The target is a protease complex subunit PrcB family protein from Fulvivirga, or possibly one domain of it.

Target sequence: MKKLLASFALLLVLSGCSTDGDPQLETFTTAIEPIIIGQGNLYGNGEENISKQNLLINNVDDWNQIISKMNTVNTETDNFSETDIDFSTHQIIAIFDDIKSTGGYSLELNLTQESQRIVAEITSQAFEGAAITVITQPYLIVSIPQSDLPVVFQ

Starting minibinder sequence: DLREIILQIVFELDRLINRIQNRTLRYLPRRGAPPEIYRDVRRIFFDIQQILDEIAIQLLRIADRLDQ

All the structures and binding outcomes here are computational predictions, and none was measured in an assay.

Binding with the first mutation, R23W, was predicted to hold. Arg23, on the binder's first helix, only grazed the target's Asp78, Phe80 and Ser81. Tryptophan settled against Ser81, but the large ring brought no apparent benefit, and the starting sequence remained the best design so far.

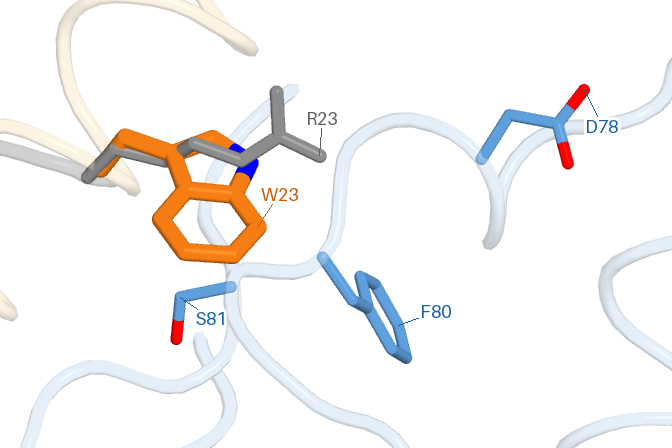
R23W near the target's Asp78, Phe80 and Ser81, with the old side chain in gray, the new one in orange and target residues in blue. Dashes in these pictures mark polar contacts in a single prediction; the description keeps to bonds found in a majority of the models.

Were the binder to take on L25V, F46H and Q50V, the result would be a large predicted loss of binding. Leu25 had rested on the target's Ile36. On the binder's second helix, Phe46 had covered the target's Ser106, Gln125, Ala126 and Phe127, while Gln50 met Phe127 and hydrogen-bonded to the Glu128 backbone. The variant could not be placed reliably on the target. Smaller side chains may have left gaps, though no single mutation could be blamed.

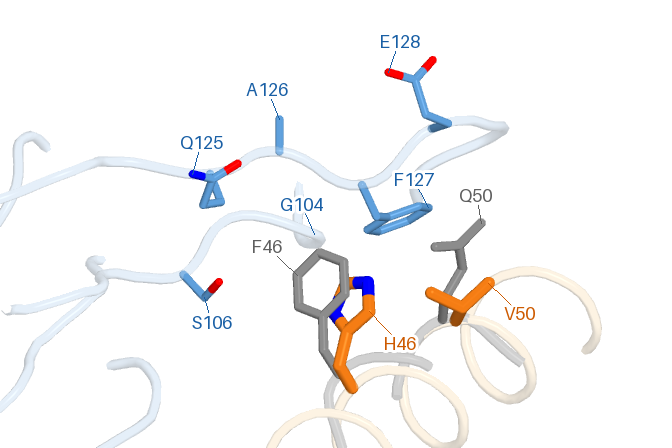
F46H and Q50V beside the target's Ser106, Gln125, Ala126, Phe127 and Glu128.

Computed against the best design so far, R61E came out flat for binding. Neither side chain at this second-helix position kept steady contact with the target. The hydrogen bond from the binder's Gln50 to the target's Glu128 backbone disappeared, which suggested that it mattered little. The mutation was not kept.

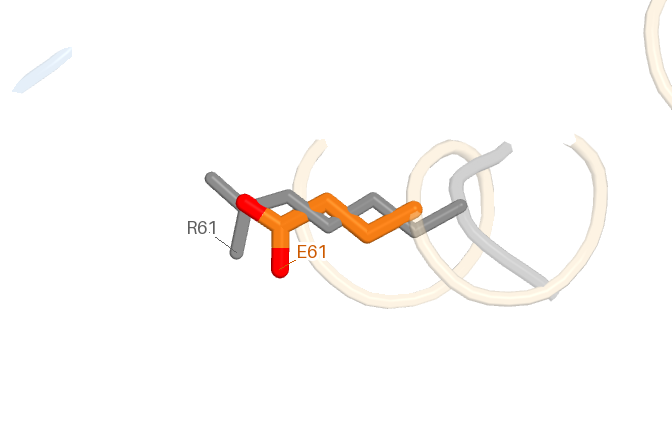
R61E, with no target residue close enough to draw.

With N22Q and Q50Y, predicted binding deteriorated sharply. The binder's Asn22 had sat against the target's Gly38 and hydrogen-bonded to the backbones of Gln39 and Asn79. Glutamine has the same amide on a longer arm, which might have overshot those partners, and tyrosine might have crowded the target's Phe127. With no dependable model of the complex, both explanations remained guesses.

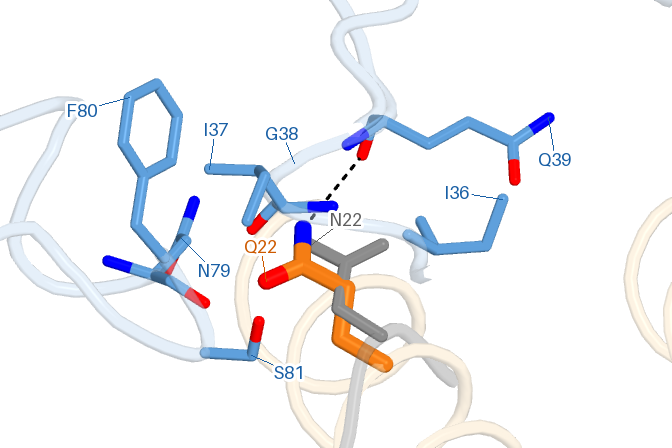
N22Q among the target's Gly38, Gln39 and Asn79.

Our model suggested that Q21S with F46W enhanced recognition of the target. Serine gave up the contact Gln21 had made with the target's Gln39. Tryptophan kept the target partners of Phe46 and also reached Gly104 and Tyr105, while the binder's Gln50 lost its bond to Glu128. A broader ring covering more surface was a plausible cause, although the mutations were not tested separately. Both were carried into the new best design so far.

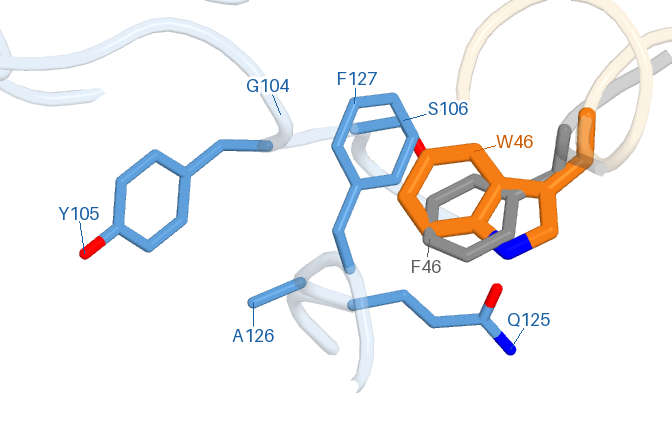
F46W against the target's Gly104, Tyr105, Ser106, Gln125, Ala126 and Phe127.

Binding with R26Y, Q49K and D53H added was predicted to improve greatly. Tyr26 stayed on the target's Ile35 and Ser81, and replaced arginine's salt bridge to Glu82 with packing and a hydrogen bond. Lys49 lay against the target's Phe127, which glutamine had only brushed. His53 preserved aspartate's contacts with Phe127 and Ile132, including the bond to the Ile132 backbone, and added Gly103 and Ala131.

An imidazole ring may suit that largely nonpolar patch better than a carboxylate, which is costly to strip of water, but the credit belonged to the group. All three were kept, even though the binder's Arg23, Trp46 and Leu60 lost contact with the target's Ser81, Tyr105 and Ile132, respectively.

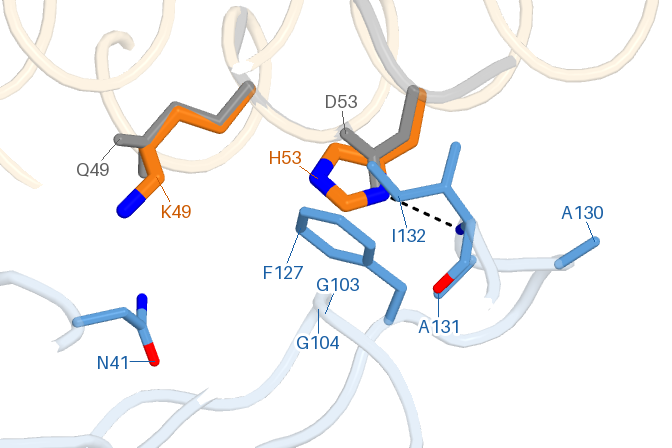
D53H and Q49K near the target's Gly103, Phe127, Ala131 and Ile132.

Were the binder then to take on D14E, the result would be a predicted improvement in binding. Asp14, on the first helix, had both packed against the target's Tyr43 and hydrogen-bonded to it. Glutamate retained only the hydrogen bond, so the contacts did not explain the gain. Its extra methylene may have eased the geometry, and glutamate generally favors helices more than aspartate does. This became the best design so far.

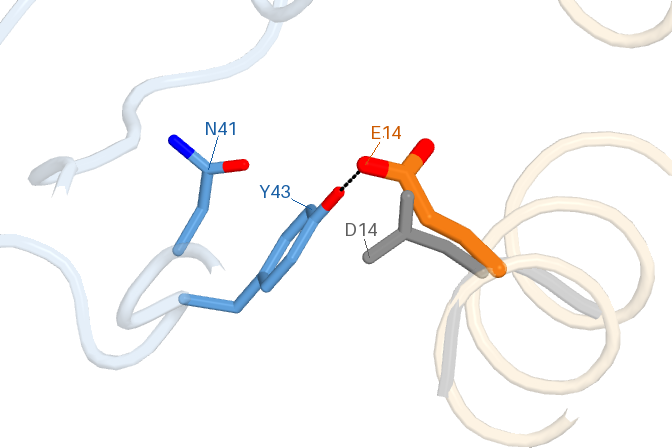
D14E beside the target's Asn41 and Tyr43.

Computed against that design, N18S with Y38R was negative for binding. The binder's Asn18 had skimmed the target's Gln39, Gly40, Asn41 and Asn79, whereas serine skimmed only Gln39 and Asn79. On the second helix, Arg38 traded tyrosine's faint contact with the target's Ile36 for a salt bridge to Glu33. The new charge pair was not enough, and both mutations were dropped.

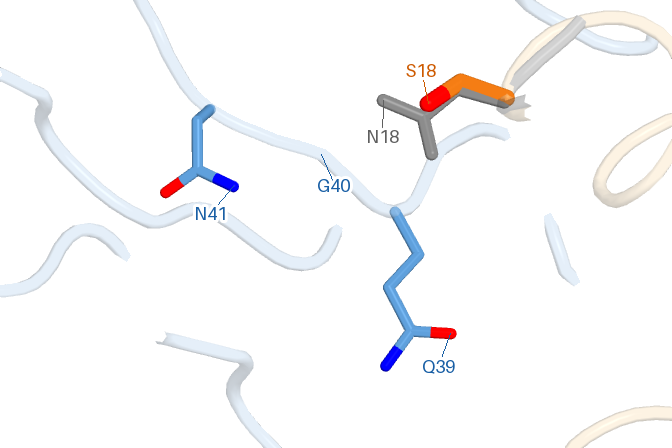
N18S near the target's Gln39, Gly40 and Asn41.

With N18S, L25D and I44A, predicted binding fell far below the best design so far. Ser18 barely reached the target's Gln39. Asp25 still lay on the target's Ile36, putting a charge against a hydrophobic side chain, probably a poor match. Position 44 had no steady target contact either way, though alanine could have loosened the binder's own packing. The binder's Tyr38 gained contact with the target's Glu33, but Arg23 and Tyr26 lost their hydrogen bonds to Asp78 and Glu82.

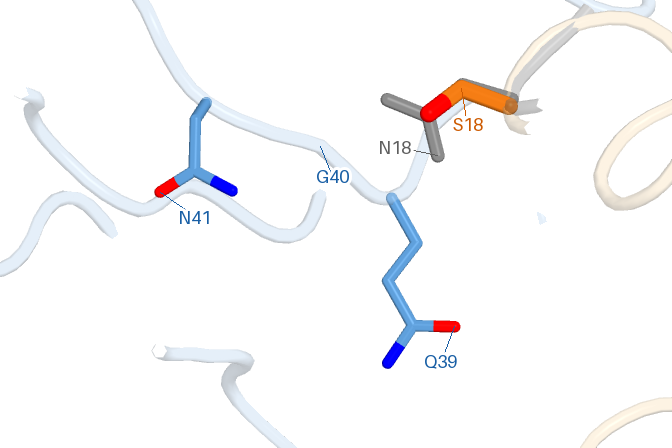
N18S and the neighboring target residues Gln39, Gly40 and Asn41.

Our model suggested that R61E, now tried on the best design so far, did not affect recognition of the target. Once again, neither arginine nor glutamate made a lasting contact, so the charge reversal apparently lay too far from the interface to matter. Arg61 stayed.

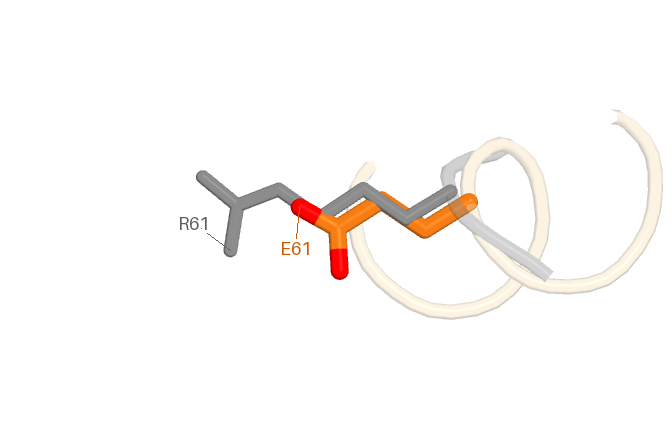
R61E, with no target residue within drawing range.

Binding with E14Q, R15E and Y26F was predicted to worsen severely, and no trustworthy bound arrangement emerged. The binder's Arg15 had hydrogen-bonded to the side chain and backbone of the target's Thr75 and formed a salt bridge with Glu76, so glutamate there could have turned attraction into repulsion. Phe26 lacked the hydroxyl for bonding to the target's Glu82, and Gln14 neutralized the partner of Tyr43. Any of these could have contributed.

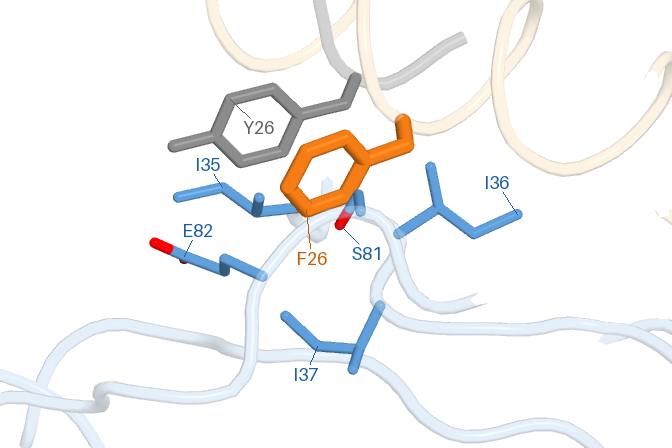
Y26F near the target's Ile35, Ser81 and Glu82, with the variant laid onto the earlier design's pose.

Were the binder to take on E14L, R15Y and I57M, the result would be a large loss of computed binding. Leu14 could not hydrogen-bond to the target's Tyr43 and hardly reached it. Tyr15 kept the bond to the Thr75 backbone and leaned on Asn79, but gave up the Thr75 side chain and Glu76. Met57 added the target's Ile132 to isoleucine's partners, Ala130 and Ala131.

Elsewhere, the binder's Leu7 and Phe11 picked up the target's Val134, and Phe11 exchanged Asn74 for Ile132. Its Arg19 and Arg23 lost hydrogen bonds to Asn79 and Asp78. The extra hydrophobic contact seemingly could not make up for the lost polar bonds.

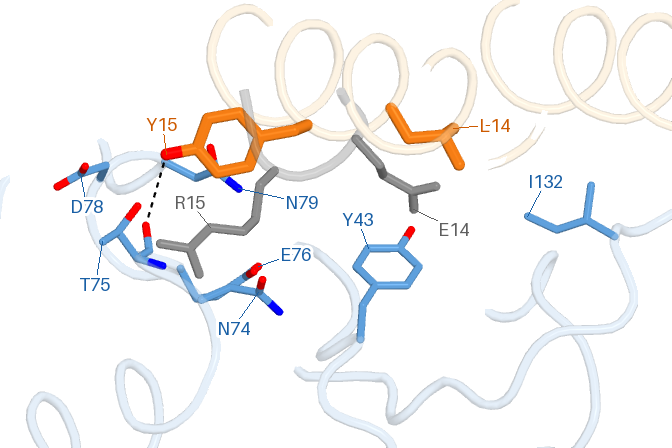
R15Y and E14L near the target's Tyr43, Thr75, Glu76, Asn79 and Ile132.

Computed against the best design so far, Y38R with Q58P was negative for binding. Arg38 again formed a salt bridge with the target's Glu33, this time packing against it too, while the binder's Phe11 lost touch with Asn74. Position 58 had no steady target contact before or after, but proline lacks the backbone NH that a helix needs and may have distorted the second helix. Neither mutation was adopted.

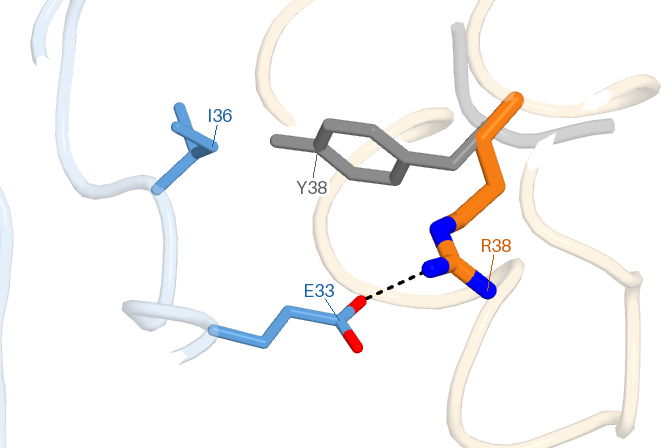
Y38R beside the target's Glu33 and Ile36.

With R19Q and Q50F, predicted binding deteriorated. Gln19 still packed against the target's Asn79, but hydrogen-bonded to the Asp78 backbone where arginine had bonded to Asn79. Phe50 met the target's Phe127, as glutamine had. One helical turn along, the binder's His53 lost its contact with Ala131 and its bond to the Ile132 backbone, hinting that the bulkier neighbor had disturbed it.

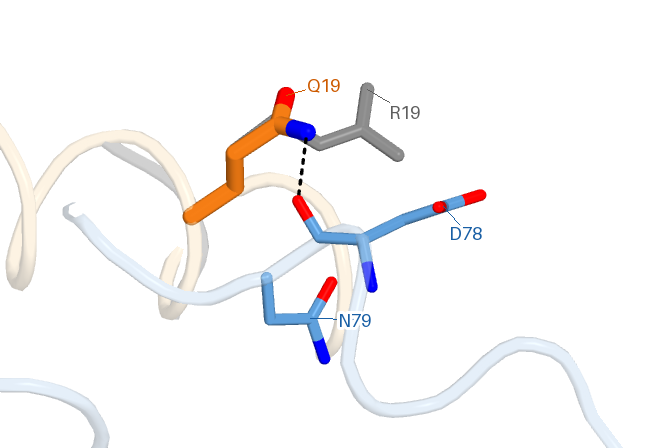
R19Q beside the target's Asp78 and Asn79.

Our model suggested that R15H with R23H left recognition of the target about the same. His15 rested on the target's Glu76 and Asn79, without arginine's salt bridge or bonds to Thr75. His23 exchanged a bond to the Asp78 backbone for packing on Ser81. The binder's Asn22 gained a hydrogen bond to Asn79 as Arg19 lost one. Those arginine bonds thus seemed replaceable, at least in this combination, and the best design so far stood.

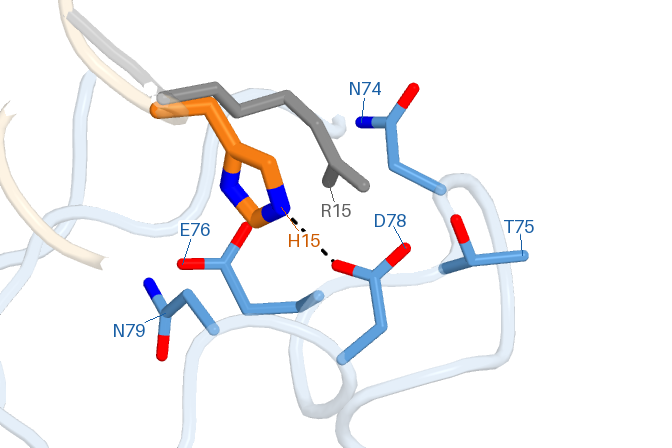
R15H near the target's Thr75, Glu76 and Asn79.

Binding with R19M and K49N was predicted to worsen greatly, leaving no convincing placement on the target. Methionine could not reproduce Arg19's hydrogen bond to the target's Asn79. In the best design so far, Lys49 lay along the target's Phe127 and also hydrogen-bonded to Gln39, a span that asparagine was probably too short to cover. Their separate effects remained unknown.

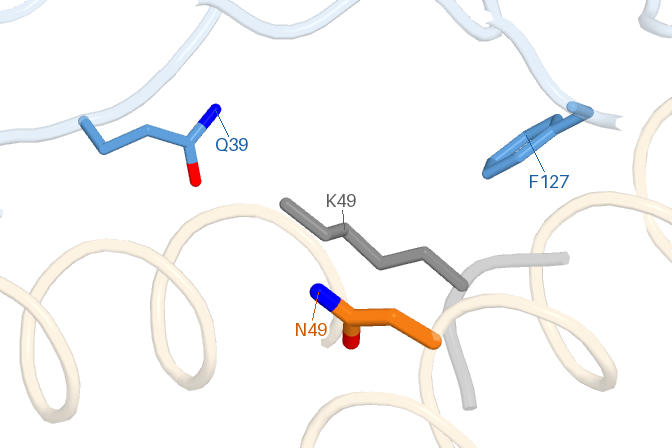
K49N near the target's Gln39 and Phe127, with the variant laid onto the earlier design's pose.

The best design overall carried D14E, Q21S, R26Y, F46W, Q49K and D53H. It was predicted to bind far better than the starting sequence, with a confidently modelled interface.

Final sequence: DLREIILQIVFELERLINRISNRTLYYLPRRGAPPEIYRDVRRIFWDIKQILHEIAIQLLRIADRLDQ

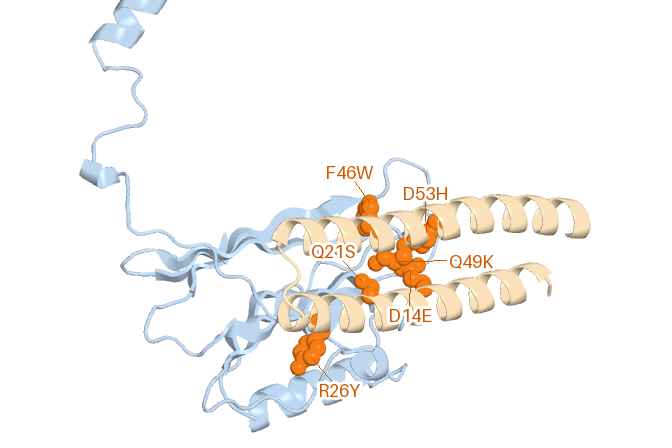
The whole final complex, with the target in pale blue, the binder in pale orange and side chains that differ from the start as orange spheres.

On the binder's first helix, the predictions favored glutamate at position 14 facing the target's Tyr43, the only gain traced to a single mutation. The preferred design also had Phe11 on the target's Tyr43 and Asn74, Asn22 bonded to the Gln39 and Asn79 backbones, hydrophobic Leu25 on Ile36, and Tyr26 offering a ring to Ile35 and a hydroxyl to Glu82. Arginines at binder positions 15 and 19 met the target's polar stretch from Thr75 to Asn79, although histidine was tolerated at 15 alongside His23.

On the second helix, the predictions favored surrounding the target's Phe127 with a broad aromatic at 46, a long lysine at 49, glutamine at 50 and a hydrogen-bonding histidine at 53, with Ile57 covering the target's Ala130 and Ala131. Binder positions 23 and 61 appeared forgiving.

The predictions disfavored combinations that shrank or charged Leu25, lengthened Asn22, replaced Gln50 with valine or an aromatic, put an acid at 15, removed the acid at 14, replaced Arg19, shortened Asn18 or Lys49, or introduced Arg38 or a helical proline. Each of these changes came with others, so they are cautions and not individually established causes.